Mutations in a minibinder against a bacterial ribonuclease P protein

A phenylalanine on a helix of the target lay at the heart of this site, with aliphatic side chains beside it and lysines and arginines around the rim. The target was the ribonuclease P protein component from a Flavobacteriales bacterium, and the binder was a 90-residue minibinder. Every structure and outcome here came from computation, so the effects on binding are presumably sensible estimates, but none was measured.

Target sequence: MATFRKHEHLCRRLLIQEVFTTGRAVHDHPFKLVGKKLALPTVAPAQVAFSVPKRGMKRAVDRNRIKRLMREAYRQNKPNLYERLGTEGLQYAWLLIYQGKAGITYSEVEQKISRSLDRWMKEHG

Starting binder sequence: QFPFKPRSRQTKVGEDPERGSSSWLGVFLSRAGDEFKLFVIHIGADGEMNLLAVFELPVKDFSSQEEVEERAEELAEEVIAKFEAEMAAQ

Structure prediction before any mutation:
Amino acid sequence: MATFRKHEHLCRRLLIQEVFTTGRAVHDHPFKLVGKKLALPTVAPAQVAFSVPKRGMKRAVDRNRIKRLMREAYRQNKPNLYERLGTEGLQYAWLLIYQGKAGITYSEVEQKISRSLDRWMKEHG
Amino acid sequence: QFPFKPRSRQTKVGEDPERGSSSWLGVFLSRAGDEFKLFVIHIGADGEMNLLAVFELPVKDFSSQEEVEERAEELAEEVIAKFEAEMAAQ
């Protein structure tokens, strides 16, 4: 069963700062994926955070639905992703940002997240 | 056109003595290709990150780091003022 565990959640302030200031990005509207290769404080191959800017989507229920869809899509993609990450000893931190409208479907979220992760790894992995 | 150094600032905006942790606002300015990226975030005492705003500013619109920093602070203060007003209204 694919999971998303607490140690896979990007939540350390200094790591978030590193990603925001020096991370590399891929864009596939309405998604932006920013990431960086770096050492993590856990054994997880990667940590990820999911964000929907409040400025572009005022209702919390809508933002939370989108975050839930992104988390589920990431969870389903994770076995394939982890196979690609290998055992090189490097780890990754990612931030997935959604800047679209509230009505996006899970199918589109899943497709875009899968493509964005694939592109990020090919261009910056 | 000009050399650019990423900028960040973080400000504590609350404490949770029961958790032994703090909440804070972060403002991050960086460059990605032909755009400057400005992120304004809130991290709650529980560690939850909330992205308040993202601005994308064309690099070609600026002649110096000071110019883009001035614009970035103008935008960030607007977002922070709105956030603080919403918190006060709760």
């Amino acid at each position: 069963m694919a999971t998303f565990r607490k140690h896979e959640h990007l939540c350390r302030r200094l790591l978030i700062q590193e990603v925001f200031t020096t991370g590399r990005a891929v864009h596939d509207h309405p998604f932006k994926l920013v990431g960086k290769k770096l050492a993590l404080p856990t054994v997880a191959p990667a940590q990820v955070a999911f964000s929907v800017p409040k400025r572009g989507m005022k209702r919390a229920v809508d933002r939370n639905r989108i975050k839930r869809l992104m988390r589920e899509a990431y969870r389903q993609n994770k076995p394939n992703l982890y196979e690609r990450l290998g055992t090189e000893g490097l780890q990754y931190a990612w931030l997935l940002i959604y800047q679209g409208k509230a009505g996006i479907t899970y199918s589109e979220v899943e497709q875009k997240i899968s493509r964005s992760l694939d592109r990020w790894m090919k261009e910056h992995g | 056109q000009f050399p650019f150094k990423p900028r960040s600032r973080q400000t504590k905006v609350g404490e949770d003595p029961e958790r032994g942790s703090s909440s804070w606002l972060g403002v991050f300015l960086s460059r990605a290709g032909d755009e400057f990226k400005l992120f304004v975030i809130h991290i709650g005492a529980d560690g939850e990150m909330n992205l308040l705003a993202v601005f994308e500013l064309p690099v070609k619109d600026f002649s110096s780091q000071e110019e883009v920093e001035e614009r970035a602070e103008e935008l960030a203060e607007e977002v922070i003022a709105k956030f603080e007003a919403e918190m006060a209204a709760q």

The starting binder laid its sheet against the target. Binder F28, F39, I41 and M49 gathered around that phenylalanine, target F20, while the binder's fourth strand made backbone hydrogen bonds with target K54 and R55. Each step put one mutation into the running best.

The first step, I41→W in the binder's third strand, ranked far worse than the starting design. The isoleucine had rested against target F20, and with tryptophan the binder could not be placed with confidence. An indole is much bulkier than isoleucine, and it may have lacked room among the neighbours it had in this design.

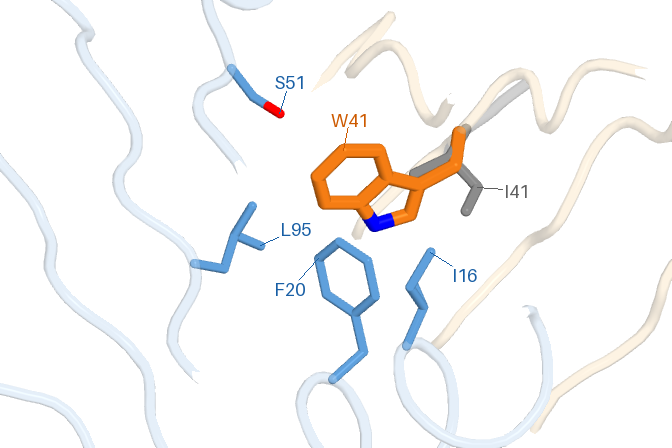
Binder I41→W laid onto the earlier pose, with the old side chain in gray, the new one in orange, and target I16, F20, S51 and L95 in blue. Here and below, any dashes link polar atoms that lie close in one sampled model; some don't hold up in repeat predictions, and the text doesn't count them.

F39→K, in the same strand, gave a far poorer predicted binder. The phenylalanine had lain against target F20 and I97, spanning the target's helix and sheet, whereas the lysine variant found no reliable orientation. Putting a charge into this nonpolar patch probably carried a desolvation cost on top of the loss of the ring.

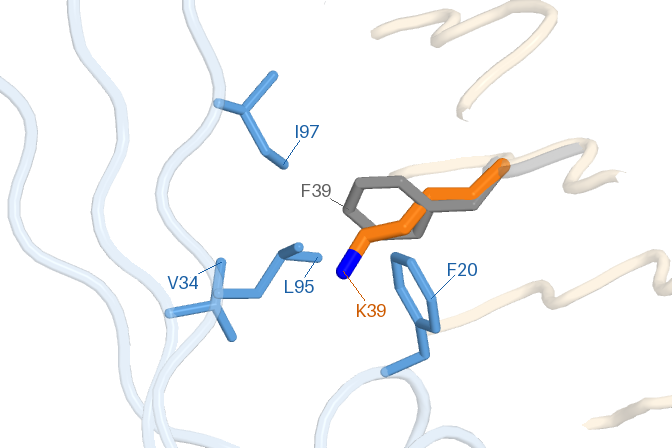
Binder F39→K superimposed on the earlier pose, with target F20, V34, L95 and I97.

With R7→E in the first strand, predicted binding was essentially unchanged, and the mutation was not kept. Arginine and glutamate alike only grazed target T21, so the position seemed too peripheral for a charge reversal to matter.

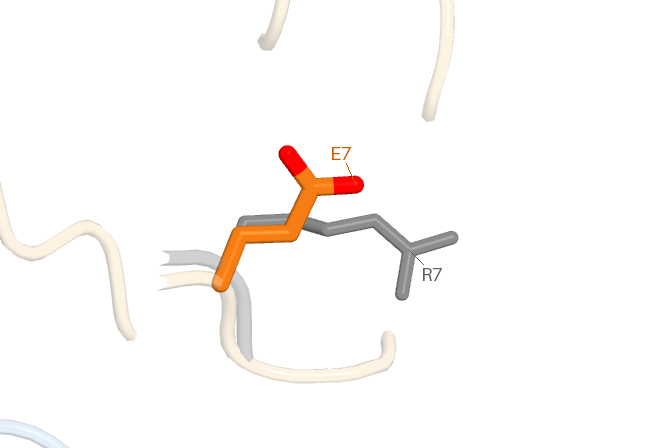
Binder R7→E, with no target residue near enough to be drawn.

L52→I, in the fourth strand, underperformed in silico. The leucine had hydrogen-bonded to target R55, backbone to backbone, and the isoleucine variant yielded no trustworthy complex. Isoleucine offers the same backbone groups and normally suits a strand, so the contacts did not explain the loss.

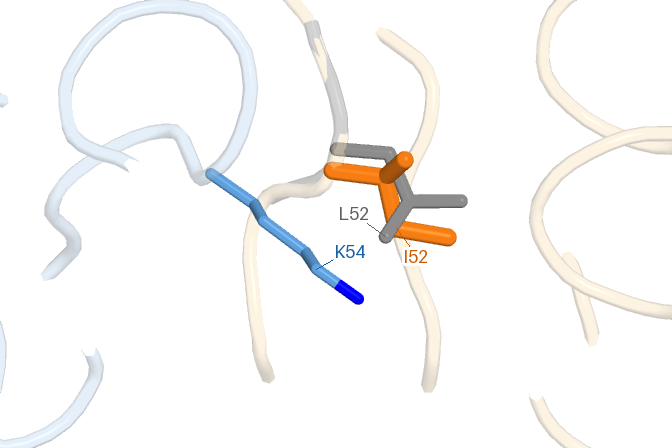
Binder L52→I beside target K54.

Further along that strand, E56→Y was computed to be unfavorable. The glutamate had formed a salt bridge with target K32, and with tyrosine the binding mode became uncertain. Binder K37 also sat close to K32, so removing the acid may have left the repulsion between the lysines unrelieved. The starting design remained the running best.

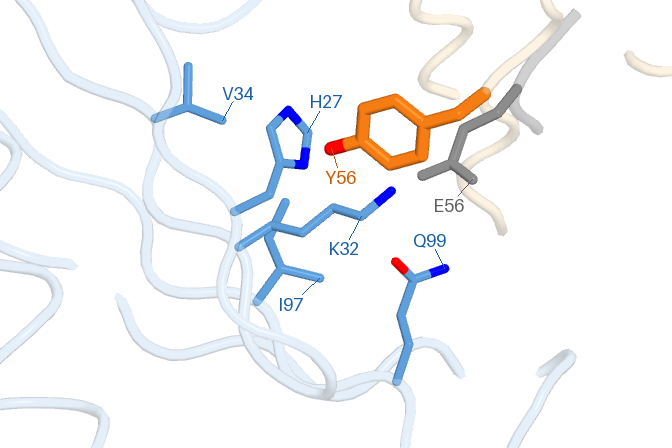
Binder E56→Y among target H27, K32, V34, I97 and Q99.

N50→E, also in the fourth strand, ranked better and became the running best. The asparagine had only brushed target K67, while the glutamate formed salt bridges with target K54 and R63. Elsewhere, binder V54 came against target Q99, and binder E48 lost its salt bridge to target K67. A negative charge plausibly suited this strongly basic stretch of the rim.

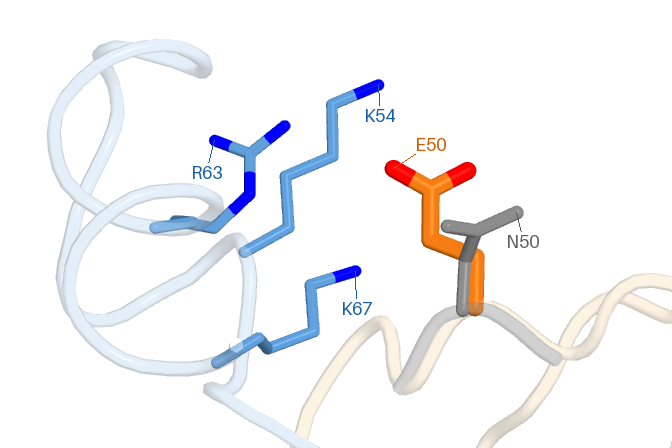
Binder N50→E with target K54, R63 and K67.

After F28→A in the second strand, predicted binding was greatly reduced. The ring had covered Q17, F20 and T21 on the target helix, and without it no convincing arrangement emerged. At this stage the interface apparently could not spare that much packing surface.

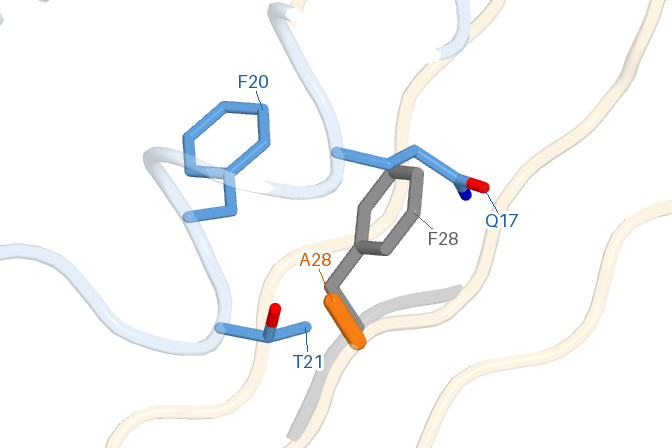
Binder F28→A facing target Q17, F20 and T21.

F28→Q ranked far worse than the running best as well. It gave up the same aromatic contacts and left the binder's placement in doubt. Glutamine retains some of the bulk, but its polar amide was probably a poor partner for target F20. The phenylalanine stayed.

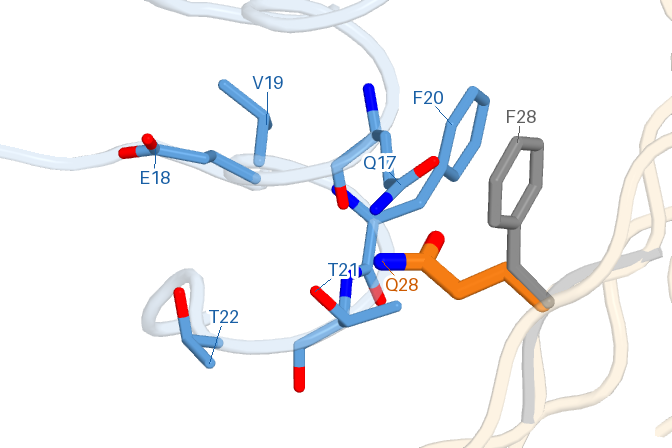
Binder F28→Q overlaid on the earlier pose, with target residues Q17 through T22.

Q10→R, in the first strand, was computed to be strongly unfavorable. The glutamine had hydrogen-bonded to target R13 and Q17 and had lain along R13, while the arginine variant had no well-defined pose. The likely trouble was a positive charge next to R13, together with the loss of an amide that can both donate and accept hydrogen bonds.

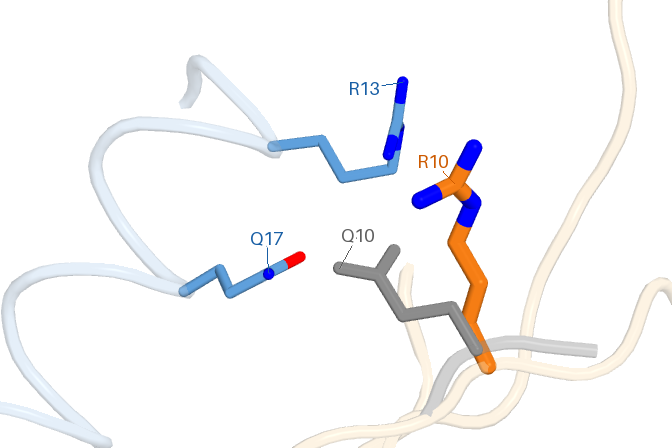
Binder Q10→R next to target R13 and Q17.

K37→D, in the third strand, outperformed the running best in silico by a wide margin and was carried forward with E50. The lysine had hydrogen-bonded to target H27 but had held its charge close to target K32. The aspartate formed a salt bridge with K32 instead. Binder F39 also gained contact with K32, and binder M49 with target L95, while binder V54 left target Q99. Turning a repulsion into an attraction seemed the simplest explanation for so large a gain.

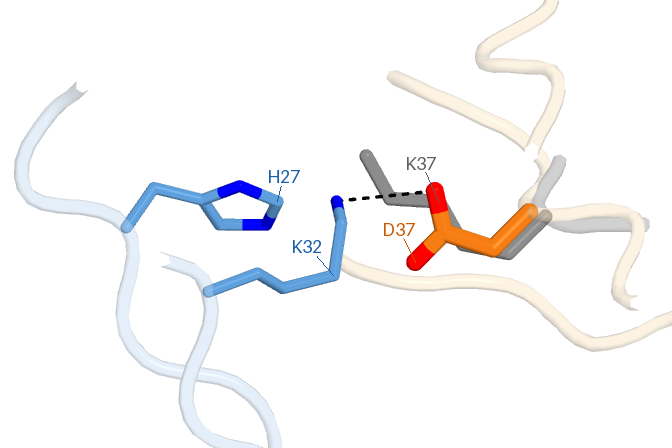
Binder K37→D with target H27 and K32.

F28→A was then made in the design carrying D37, and it ranked better and was kept. The phenylalanine had been touching target Q17 and F20, and the alanine sat against F20 and T21. Nearby, binder P6 gained packing with target T22, binder S8 with T21, and binder Q10 with Q17, as though the smaller residue let the first strand settle onto the helix. Only K37→D separated this background from the one in which alanine had ranked far worse. Perhaps the salt bridge anchored the sheet well enough for it to trade the ring for a closer fit.

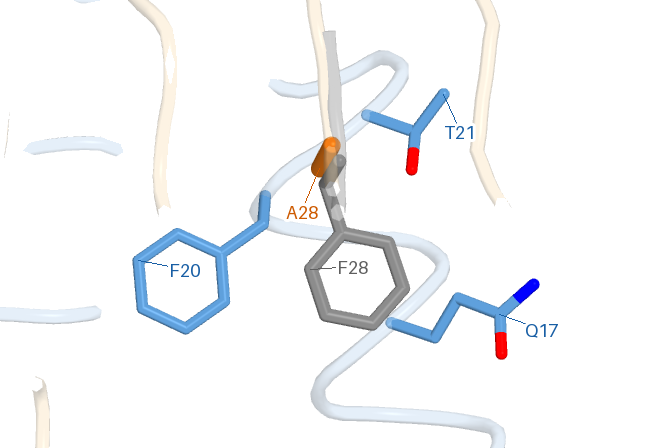
Binder F28→A alongside target Q17, F20 and T21.

E48→Q, in the fourth strand, ranked about level with the running best and was not adopted. Neither residue held a persistent contact with the target. The glutamate had already lost its salt bridge to target K67 when E50 came in, so there was presumably little left to lose.

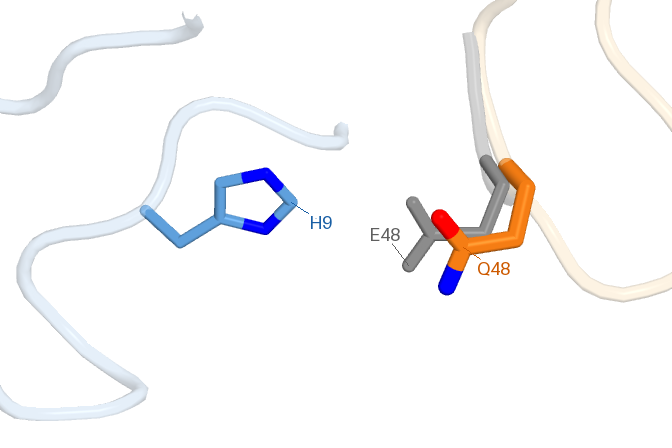
Binder E48→Q near target H9.

L51→G, in the same strand, left predicted binding about where it was. The leucine had nestled against target F20, S51, P53 and I97, and glycine kept only the backbone hydrogen bond to target K54. Binder L52 gained a backbone hydrogen bond to K54 and binder E56 leaned onto target K32, while binder E50 lost its salt bridge to K54. Closer backbone pairing may have made up for the missing side chain. The running best kept its leucine.

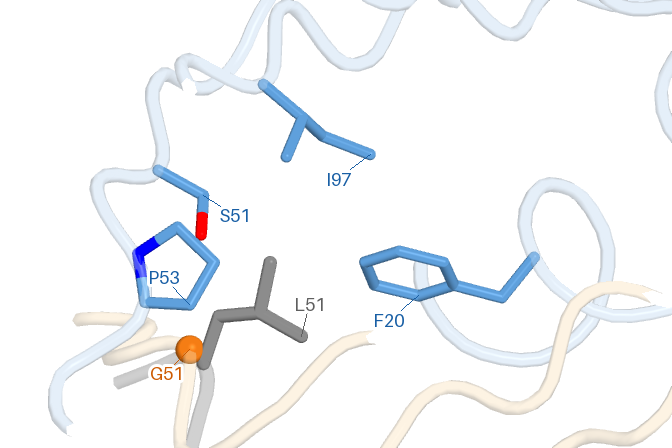
Binder L51→G with target F20, S51, P53 and I97.

Next door, E50→D made neither a better nor a poorer predicted binder, and E50 stayed. The glutamate had paired with target K54 and R63, whereas the shorter aspartate made no lasting contact. Those particular salt bridges therefore looked dispensable, and the earlier advantage over asparagine may have come from simply having a negative charge near a basic surface.

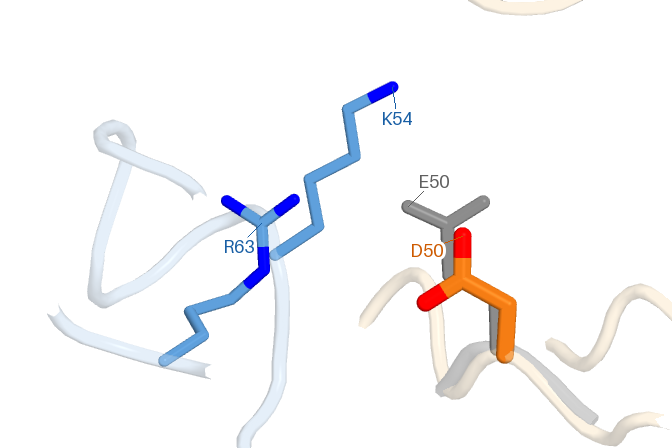
Binder E50→D beside target K54 and R63.

E50→P ranked worse. Proline also made no stable contact with the target, but the aspartate result suggested that losing the salt bridges was not sufficient explanation. Proline additionally removes the charge and the backbone NH, and it may have distorted the strand just before binder L51 and L52 paired with the target backbone.

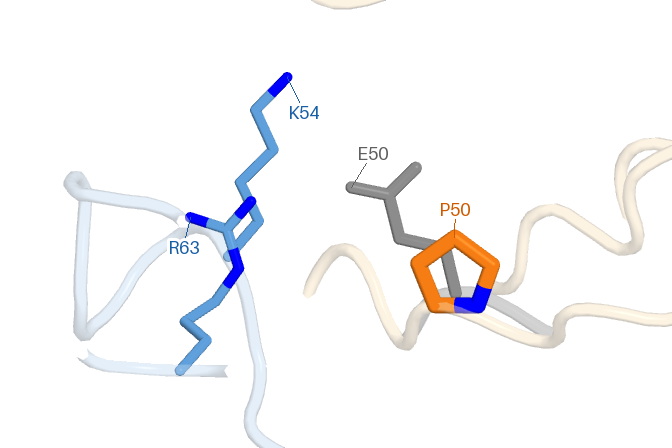
Binder E50→P beside target K54 and R63.

I41→W, now made alongside A28, D37 and E50, improved predicted binding and entered the running best. Where isoleucine had reached only target F20, the indole spread across I16, Q17 and F20. Binder Q10 exchanged its earlier hydrogen bond to target R13 for one to that residue's backbone, while packing was lost between binder S8 and target Q17 and between binder A28 and target T21. The same mutation had ranked far worse in the starting design. Since binder F28 had also lain against Q17 and F20, its removal probably made room for the tryptophan, although the backgrounds differed at positions 37 and 50 too.

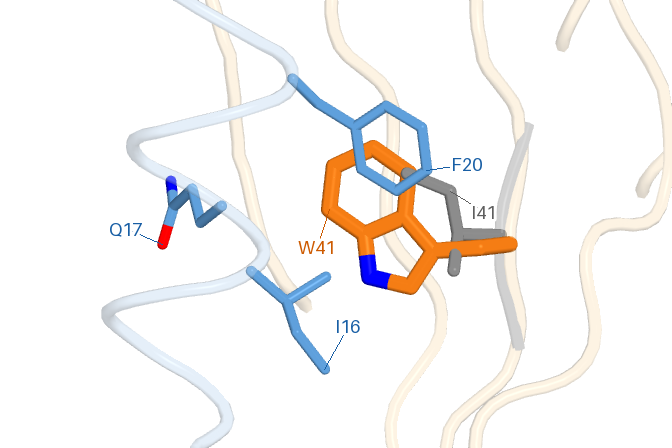
Binder I41→W against target I16, Q17 and F20.

E56→K, in the fourth strand, was computed to be roughly neutral and was not retained. The glutamate had made a salt bridge with target K32 and a hydrogen bond with target Q99, and the lysine scarcely reached K32. Tyrosine here had been unfavorable while the binder still carried K37. With D37 now pairing with K32, the acid at position 56 may have become redundant.

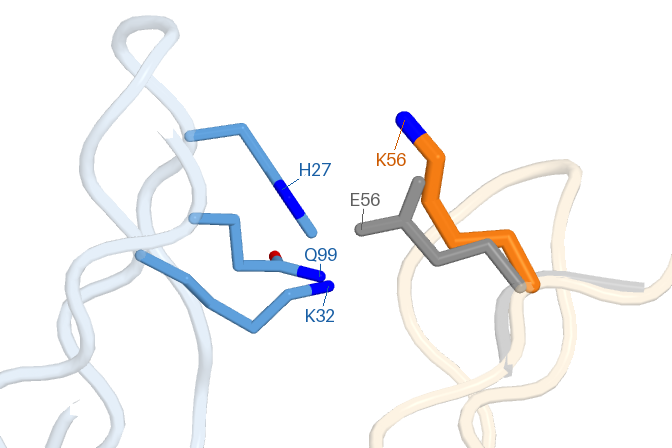
Binder E56→K with target H27, K32 and Q99.

F39→Y, in the third strand, performed on a par with the running best in silico, and F39 remained. Both rings lay against target F20, K32 and I97, and in the variant binder E35 picked up a hydrogen bond to target H27. Taken with the lysine result, this suggested that the position favored an aromatic ring and tolerated an added hydroxyl.

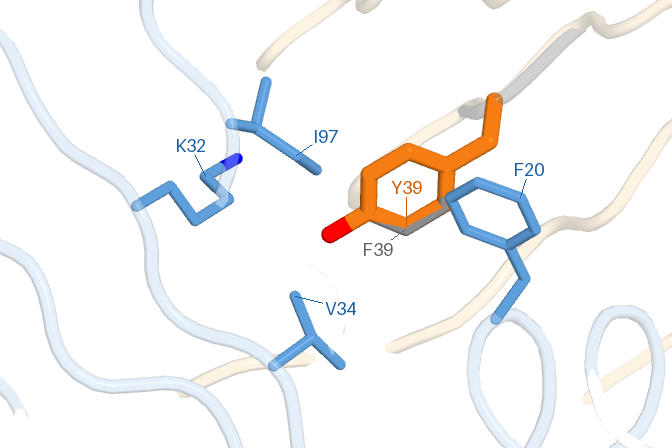
Binder F39→Y among target F20, K32, V34 and I97.

The best design overall carried F28→A, K37→D, I41→W and N50→E. It ranked far better than the start, and its interface was predicted with confidence.

Final binder sequence: QFPFKPRSRQTKVGEDPERGSSSWLGVALSRAGDEFDLFVWHIGADGEMELLAVFELPVKDFSSQEEVEERAEELAEEVIAKFEAEMAAQ

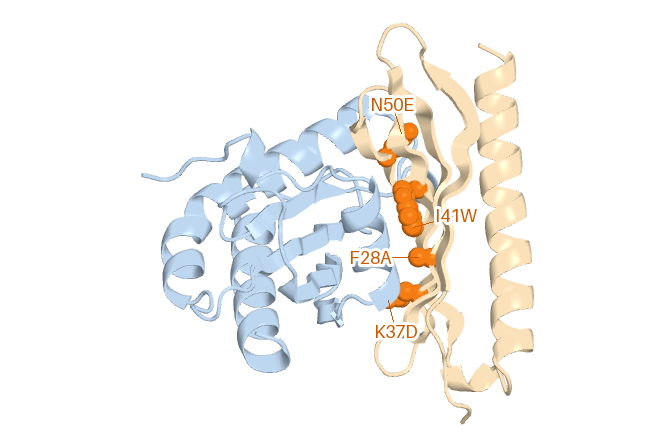
The whole final complex, with the target in pale blue, the binder in pale orange, and the side chains that differ from the start as orange spheres.

The predictions favored a binder that covered target F20 and its neighbours I16 and I97 with nonpolar side chains. That meant phenylalanine or tyrosine at binder position 39 and tryptophan at 41 together with alanine at 28, supported by M49 and L51, although the L51 side chain could be spared. Size depended on context, since A28 was favorable only once D37 was present, and W41 only in the design that already had A28, D37 and E50. On either side of this core, binder Q10 hydrogen-bonded to target R13 and Q17, and the backbone of binder L51 and L52 paired with target K54 and R55.

At the basic rim, the predictions favored acids, above all aspartate at binder position 37 facing target K32, and then glutamate or aspartate at 50 near target K54 and R63. Charge mattered little at binder positions 7 and 48, or at 56 in a design with D37. The features they disfavored in the binder were a positive charge at 10, 37 or 39, proline at 50 and, in the backgrounds tested, glutamine at 28, isoleucine at 52 and tyrosine at 56.